# Editing a nanobody against an HpcH/HpaI aldolase family protein

The target is an HpcH/HpaI aldolase/citrate lyase family protein from Pseudomonadota, or possibly one domain of it.

Target sequence: MSRLAFGSLDFAVDLGCAHTREALLMARSRIVLASRVAGLPPPVDGVTTALKDEAVLAGDVAHSRALGFAAKLCIHPAQLAAVRAGFLPTAEQLDWAQRVLDATASGSHAVQVDGKMVDRPVIEQARRILALAG

Starting nanobody, numbered sequentially along the chain: QVQLQESGGGLVQAGGSLRLSCAASGRSISRYIIGWYRQAPGKERELVATILPNNITKYADSVRGRFTIARDNAKNTVYLQMNSLNPEDTAVYYCNAHRARSIYNPGADYWGQGTQVTVSS

Backbone model:
């Protein structure tokens, strides 16, 4: 098993719970944590059931990103482009990540980028951002 | 592999009702997203109604309040109850089944062959 996906509809049916951010928060957070502990890539989040509301979808994508997901399952093809775009790194994130990796290639132990120390967690974040861009 | 077969279409007078059935075989559809689509002559295929595994339903604006989608997992069948039909509802109606998908989790769509609904004035 490589990348985990959260089957939010199936999960809500099985639990008998509402399909809401609050009701599903613990399950979402647990899958993200489990993925990291197992050394897997970030997981795929569950669906947004609102088909025609782009603002709801964008808000749900932001929620998924905030929790550490890399993508989101879609219930209809019309959602795919917006979900994909919402998970792409911004130009600023890509620039930051490249600057972090360039700084560490020098072999320095006390490197700073944007006034902050570049340590192992920062390097790993930069690598993750660049991997998302392809 | 899921196989879908629509039935229940036909000719009906305006104001009438029909109930379409989408019988599935090969695999349980309990975890599938099921949609009814229709295609009128000269028009693109459009989503009419969909039912999710948790029984949330969605409808096109043109049919809201007149059509009802329902799932019977024991019979592996999805129904579309169509009330207050008007001539604009005349189309071939198709059943579709798929799983939720992403760029990392592609899936297949399964389609029935369609059933004709004709509403006369």
């Amino acid at each position: 098993m490589s990348r985990l996906a959260f089957g939010s509809l199936d999960f809500a049916v099985d639990l008998g719970c509402a399909h809401t951010r609050e009701a599903l928060l613990m399950a979402r957070s647990r899958i993200v944590l489990a993925s990291r502990v197992a050394g897997l890539p970030p997981p795929v989040d569950g669906v947004t059931t609102a088909l025609k509301d782009e603002a709801v979808l964008a808000g749900d994508v932001a929620h998924s990103r905030a929790l550490g997901f890399a993508a989101k399952l879609c219930i209809h093809p019309a959602q795919l482009a917006a979900v994909r775009a919402g998970f792409l790194p911004t130009a600023e994130q890509l620039d930051w990540a490249q600057r972090v990796l360039d700084a560490t290639a020098s072999g320095s132990h006390a490197v700073q980028v944007d006034g902050k120390m570049v340590d192992r967690p920062v390097i790993e974040q930069a690598r993750r951002i660049l991997a998302l861009a392809g | 592999q899921v196989q879908l077969q629509e039935s229940g279409g036909g000719l009906v007078q305006a104001g009438g009702s029909l109930r379409l059935s989408c019988a599935a075989s090969g695999r349980s559809i309990s975890r599938y997203i099921i949609g009814w689509y229709r295609q009128a002559p000269g028009k693109e295929r459009e989503l009419v109604a969909t039912i999710l595994p948790n029984n949330i339903t969605k409808y096109a604006d043109s049919v809201r309040g007149r059509f009802t989608i329902a799932r019977d997992n024991a019979k592996n069948t999805v129904y579309l109850q169509m009330n207050s039909l008007n001539p604009e509802d005349t189309a071939v109606y198709y059943c579709n089944a798929h799983r939720a998908r992403s760029i990392y989790n592609p899936g297949a769509d399964y389609w029935g062959q369609g059933t004709q609904v004709t509403v006369s004035s």

All structures and effects on binding described here are computed estimates that have not been tested by experiment.

## Mutant 1

Arg31Tyr + Tyr59Asp is predicted to impair binding. Arg31, in the nanobody's CDR1, forms salt bridges with Asp10 and Asp14 on a target helix. Tyrosine still rests against Asp10 but has no positive charge to offer this acidic patch. Position 59 makes no lasting contact either way, so the lost salt bridges are the likelier cause. The starting nanobody remains the working design.

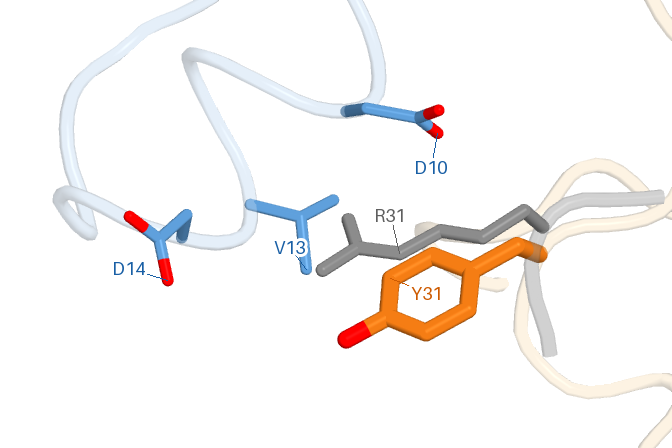
Arg31Tyr beside target Asp10, Val13 and Asp14, with the old side chain gray, the new one orange and target residues blue. Dashes in these pictures mark polar contacts in a single prediction; the description keeps to bonds found in a majority of the models.

## Mutant 2

Tyr59Leu + Ser102Gly + Tyr104His is predicted to impair binding severely. In the working design's CDR3, Ser102 touches target Leu73, while Tyr104 lies against target Arg3, Val44 and Ala71. The mutant has no reliable bound structure, so its contacts cannot be read. Glycine may loosen the loop, but no single edit can be blamed.

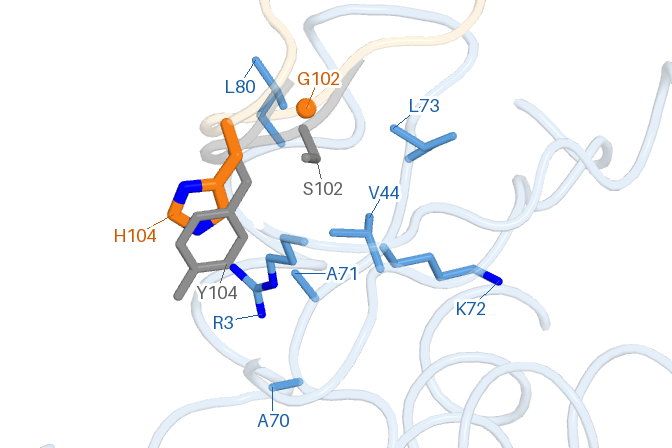
Tyr104His and Ser102Gly near target Arg3, Val44, Ala71 and Leu73.

## Mutant 3

With Ala100Lys + Ile103Trp, predicted binding is greatly impaired. CDR3's small Ala100 sits against target Leu73, and Ile103 only grazes target Arg84. Both replacements are bigger, and lysine would bring a charge to a hydrophobic spot. That may be why the mutant finds no convincing placement.

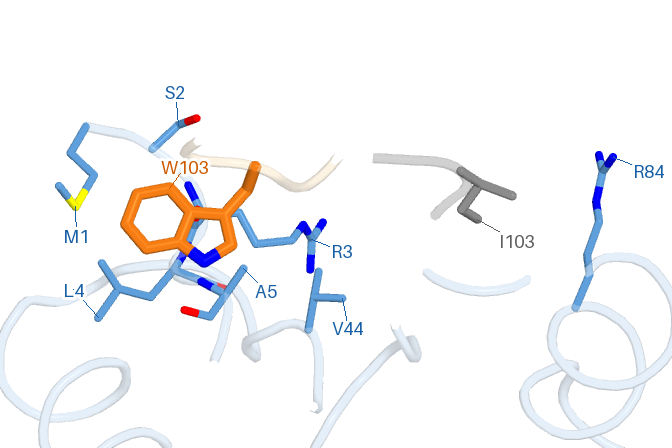
Ile103Trp, overlaid on the working design's pose, near target Arg3, Val44 and Arg84.

## Mutant 4

Thr50Ser + Ile56Leu + Ala100Ser is also predicted to impair binding sharply. In CDR2, Thr50 brushes target Leu51 and Ile56 leans on target Thr49. The edits look mild, yet no dependable complex emerges. Serine's hydroxyl may be a poor match for target Leu73, though the contacts do not account for so large a loss.

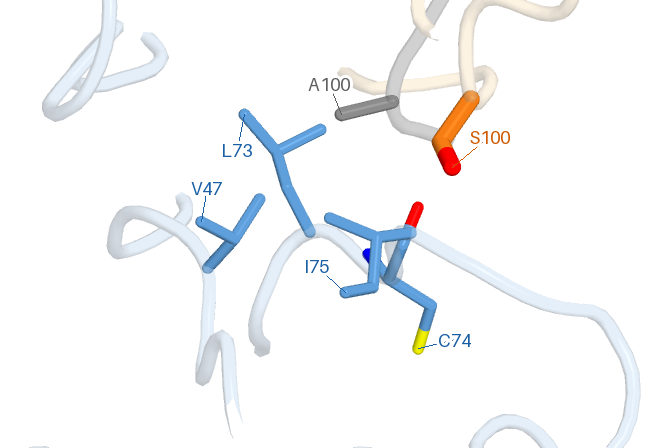
Ala100Ser, overlaid on the working design's pose, near target Val47, Leu73, Cys74 and Ile75.

## Mutant 5

Asn54Met + Arg101Tyr + Tyr104Asp is predicted to improve binding. Arg101 holds on through a backbone-to-backbone hydrogen bond with target Cys74. Tyrosine keeps that bond, lays its ring against target Cys74, Ile75, His76 and Leu80, and adds a hydrogen bond to the His76 backbone. In CDR2, Asn54's contact with target Leu9 gives way to methionine's with Ala12 and His19.

Asp104 gives up the old tyrosine's packing and only skims target Arg3, while nanobody Ser102 eases off target Leu73. The new packing at 101 and 54 plausibly outweighs these losses, although the edits are not separated. This mutant becomes the working design.

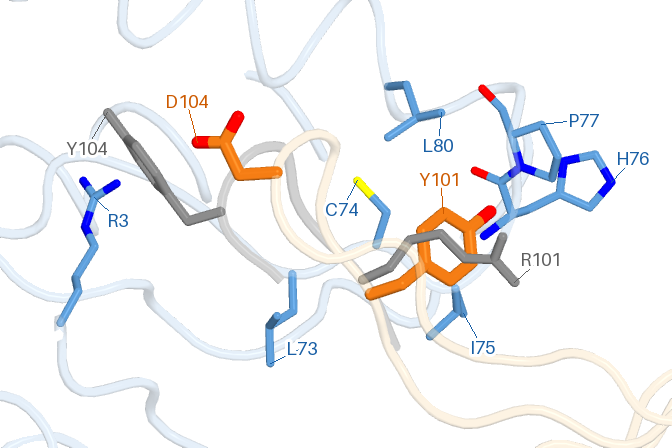
Arg101Tyr and Tyr104Asp with target Arg3, Cys74, Ile75, His76 and Leu80.

## Mutant 6

Arg31Ser + Tyr101Ala is predicted to impair binding heavily. Serine cannot reproduce Arg31's salt bridge to target Asp14, and alanine has no ring to cover target Ile75, His76 and Leu80. The model cannot place the mutant with confidence, perhaps because both anchors go at once.

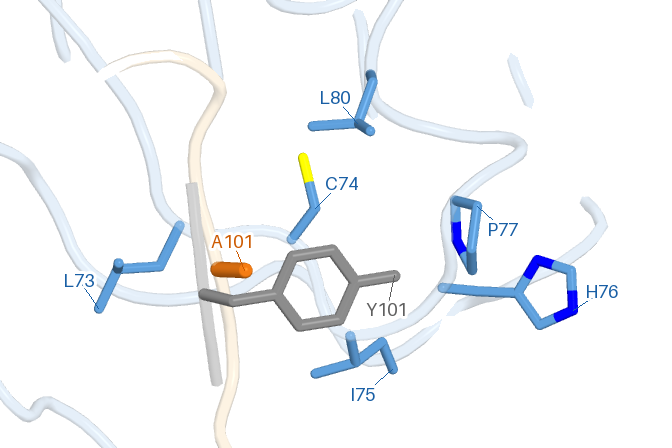
Tyr101Ala beside target Cys74, Ile75, His76 and Leu80.

## Mutant 7

For Tyr59Trp + Ala100Val, the prediction is impaired binding. Tyr59 faintly touches target Lys52, whereas tryptophan finds no stable partner. Valine keeps alanine's contact with target Leu73 and reaches Val47 too. Next door, however, nanobody Tyr101 shifts toward target Pro77, losing Leu80 and its hydrogen bond to the His76 backbone. Extra bulk at 100 may displace the ring, at a cost that new contacts elsewhere do not repay.

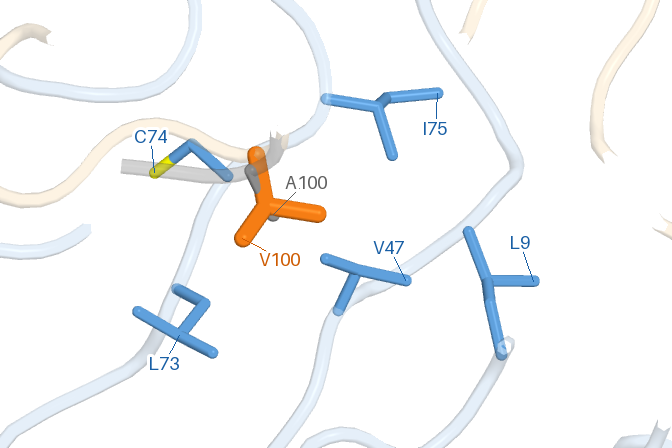
Ala100Val among target Leu9, Val47, Leu73, Cys74 and Ile75.

## Mutant 8

Arg31His + Tyr101Ala + Asp104Tyr is predicted to impair binding. His31 hydrogen-bonds to target Asp10 but does not replace the salt bridge to Asp14. Ala101 keeps the backbone bond to target Cys74 and loses all the ring's packing. Restored Tyr104 settles against target Arg3, Val44, Ala70 and Ala71, which apparently cannot make up for the changes at 31 and 101.

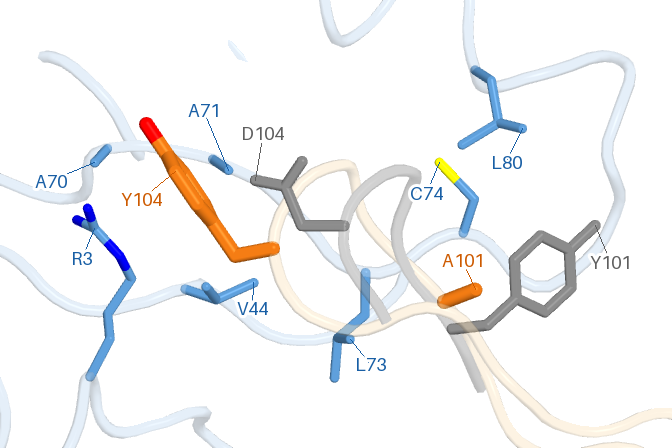
Tyr101Ala and Asp104Tyr with target Arg3, Val44, Ala70, Ala71, Cys74 and Leu80.

## Mutant 9

Predicted binding is impaired by Ala100Gly + Tyr101Phe. Without alanine's methyl group, position 100 hardly reaches target Leu73. Phenylalanine loses tyrosine's hydrogen bond to the target His76 backbone, but keeps the ring contacts and adds Pro77. Nanobody Met54 also slips off target His19. Either the thinner packing at 100 or the missing hydroxyl at 101 could be responsible.

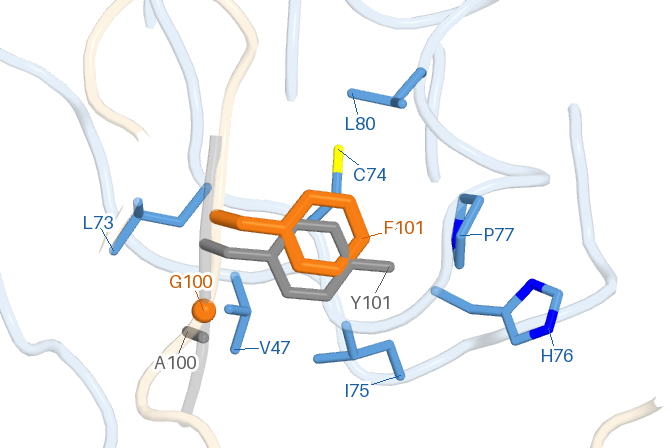
Tyr101Phe and Ala100Gly near target Val47, Leu73, His76, Pro77 and Leu80.

## Mutant 10

Ser28Thr + Tyr101Phe is predicted to improve binding. Position 28, in CDR1, has no persistent target contact before or after. Phe101 again keeps the backbone bond to target Cys74 and covers Cys74, Ile75, His76, Pro77 and Leu80, while nanobody Lys58 gains a contact with target Thr49.

This largely nonpolar surface seems not to need tyrosine's hydroxyl, although Thr28 could be helping indirectly. Since mutant 9 has the same phenylalanine, glycine at 100 now looks like its weak point. Both new edits are carried into the working design.

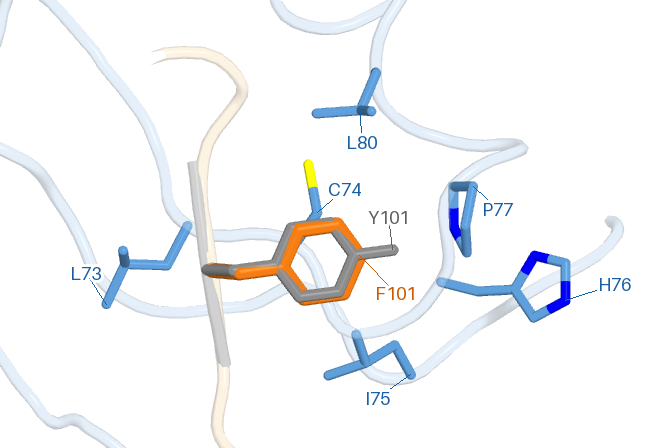
Tyr101Phe against target Cys74, Ile75, His76, Pro77 and Leu80.

## Mutant 11

Ala100Gly + Ser102Asp + Ile103Val is predicted to impair binding. Glycine again leaves target Leu73 scarcely touched. Asp102 presses on that leucine more than serine does, but a charged group is an unlikely substitute for a methyl. Val103 contacts target Arg84 in place of isoleucine's Leu80, and nanobody Arg31 loses its salt bridge to target Asp10. Any of these changes could contribute.

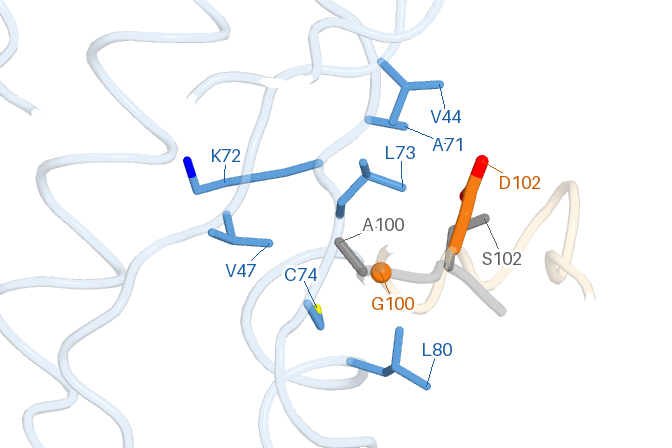
Ser102Asp and Ala100Gly near target Val47, Lys72, Leu73 and Leu80.

## Mutant 12

Ile33Val + Leu52Lys + His98Lys is predicted to impair binding drastically. The three original residues, one from each CDR, converge on target Ile75, and Leu52 also touches target Leu9 and Thr49. The edits shorten one side chain and bring two positive charges to this hydrophobic cluster. Burying them would be costly, which may explain why no credible complex is found.

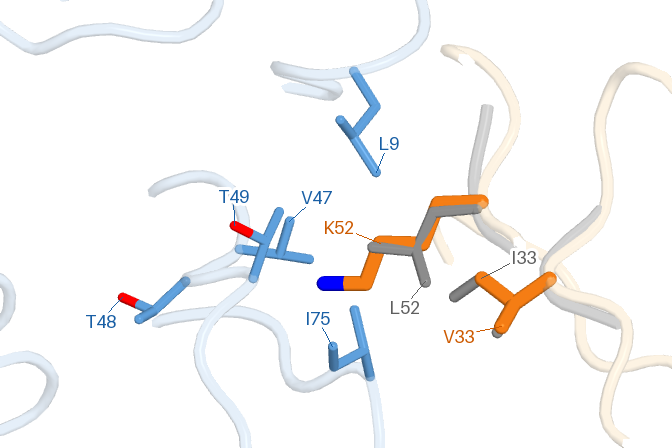
Leu52Lys and Ile33Val, overlaid on the working design's pose, near target Leu9, Thr49 and Ile75.

## Mutant 13

Met54Trp + Lys58Ser + His98Ile brings a large predicted impairment of binding. In the working design, flexible Met54 fits against target Ala12, Val13 and Ala18, Lys58 stretches along Thr49 and Leu51, and His98 meets Ile75. Tryptophan may be too bulky and serine too short, but the mutant's position on the target is too uncertain to tell.

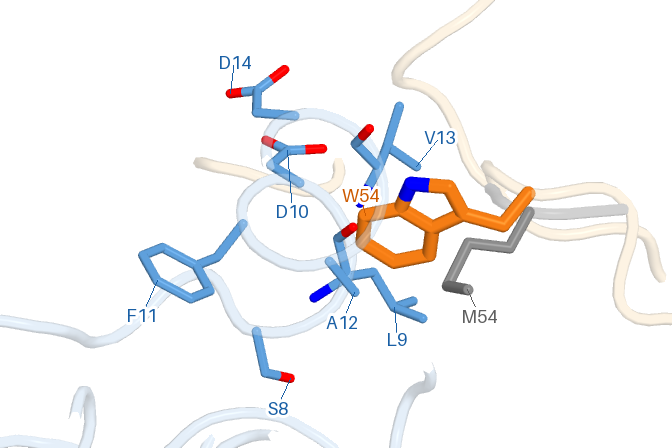
Met54Trp, overlaid on the working design's pose, beside target Leu9, Asp10, Ala12 and Val13.

## Mutant 14

Arg31Lys + Leu52Pro + Phe101Trp is predicted to impair binding profoundly, and yields no trustworthy pose. Lysine keeps the charge that suits target Asp10 and Asp14 but lacks arginine's broad hydrogen-bonding tip. Proline could distort CDR2 where Leu52 meets target Leu9, Thr49 and Ile75. Tryptophan may outgrow the site that Phe101 occupies. With three central positions changed together, the cause stays open.

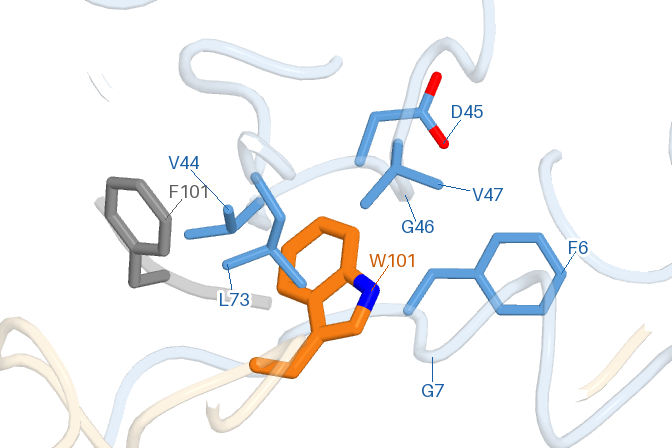
Phe101Trp, overlaid on the working design's pose, near target Phe6, Val44, Val47 and Leu73.

## Mutant 15

The pair Arg31Met + Met54Tyr is predicted to impair binding. Neutral Met31 loses both salt bridges and only grazes target Asp10. Tyr54 trades methionine's contacts with target Ala12 and Ala18 for Leu9 and Asp10, hydrogen-bonding to the latter. Meanwhile nanobody Arg99 loses its own salt bridge to Asp10, and Leu52 and Pro53 come off target Leu9. The new hydrogen bond seems a poor exchange for charge pairing.

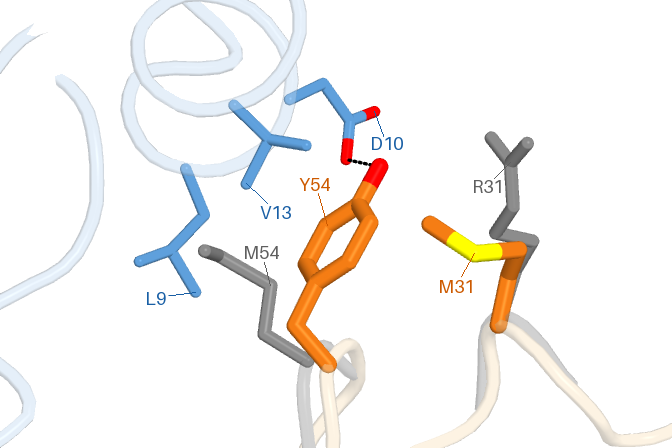
Met54Tyr and Arg31Met at target Leu9, Asp10 and Val13, with the working design overlaid on the mutant's pose.

## Mutant 16

Ile33Phe + Met54Asn + Ala100Tyr is predicted to impair binding badly. Large rings replace the side chains that touch target Ile75 and Leu73, and position 54 returns to its shorter, polar starting residue. No well-defined complex results. Crowding is a reasonable guess, since even valine at 100 comes with a shift in the neighboring ring.

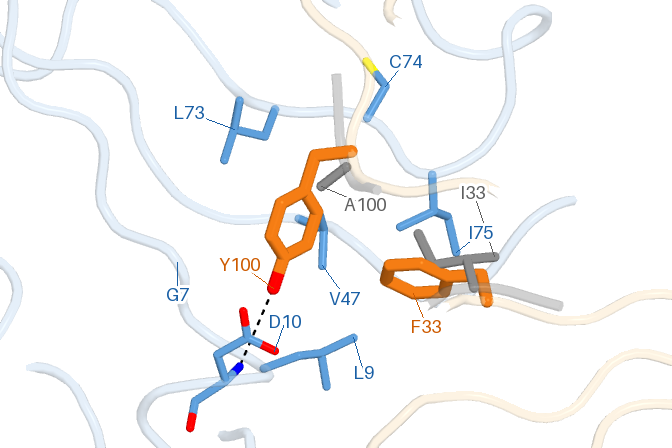
Ala100Tyr and Ile33Phe near target Leu9, Val47, Leu73 and Ile75.

## Mutant 17

With His98Phe + Ser102Thr, binding is predicted to be strongly impaired. Phenylalanine contacts target Ile75 just as histidine does, and threonine sits more firmly on target Leu73 than serine. Nanobody Met54 gains target Leu9, while Lys58 loses target Thr49. These small differences do not explain the size of the drop.

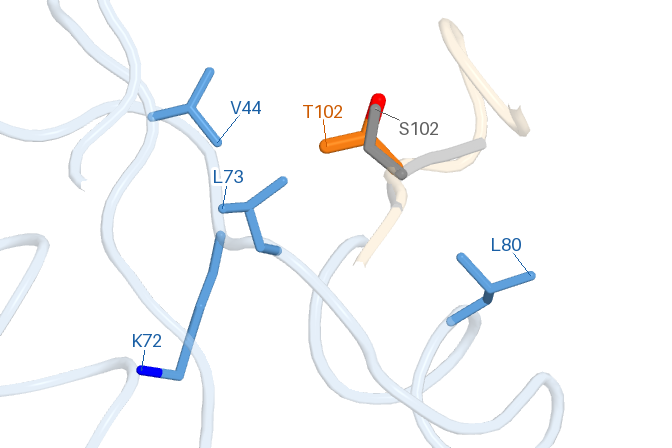
Ser102Thr near target Val44, Lys72, Leu73 and Leu80.

## Mutant 18

His98Trp + Ile103Phe is predicted to impair binding by a wide margin. Trp98 swaps histidine's packing on target Ile75 for a hydrogen bond to that residue's backbone. Phe103 lies on target Arg84 instead of isoleucine's partner, Leu80. Losing this hydrophobic packing may matter, though it hardly accounts for the whole effect.

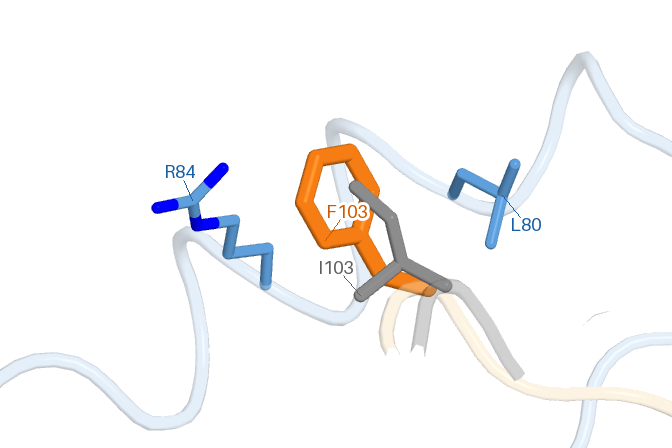
Ile103Phe beside target Leu80 and Arg84.

## What this target wants from a binder

The best design overall is mutant 10, which differs from the start by Ser28Thr + Asn54Met + Arg101Phe + Tyr104Asp. It is predicted to bind far better than the starting nanobody, with moderate confidence in the modeled interface.

Final sequence: QVQLQESGGGLVQAGGSLRLSCAASGRTISRYIIGWYRQAPGKERELVATILPMNITKYADSVRGRFTIARDNAKNTVYLQMNSLNPEDTAVYYCNAHRAFSIDNPGADYWGQGTQVTVSS

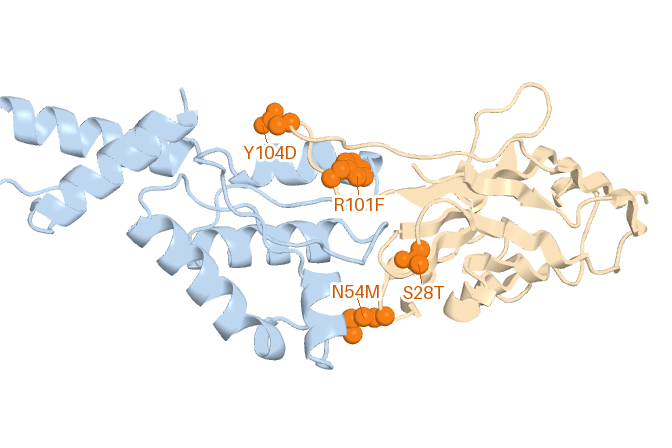
The final complex, with the target pale blue, the nanobody pale orange and side chains that differ from the start as orange spheres.

The predictions favor a phenylalanine or tyrosine ring at nanobody position 101, spread over the target's Cys74 to Leu80 stretch, with its backbone bonded to Cys74. Beside it, they favor alanine at 100 against target Leu73. Every mutant with a smaller, larger or more polar residue there fares worse.

Around target Ile75, the favored set is nanobody Ile33, Leu52 and His98, and every mutant replacing His98 suffers a large predicted loss. Target Asp10 and Asp14 are best met by positive charge, with Arg31 pairing with both and Arg99 with Asp10. Flexible, nonpolar Met54 suits target Ala12, Val13 and Ala18. Ile56 and Lys58 cover target Thr49, and Ile103 covers Leu80. Tyr104's packing appears dispensable.

Because every mutant combines edits, these preferences are inferences. On that basis, the predictions argue against removing Arg31's charge, stripping the ring from 101, and putting charge or extra bulk into the close packing around target Leu73 and Ile75.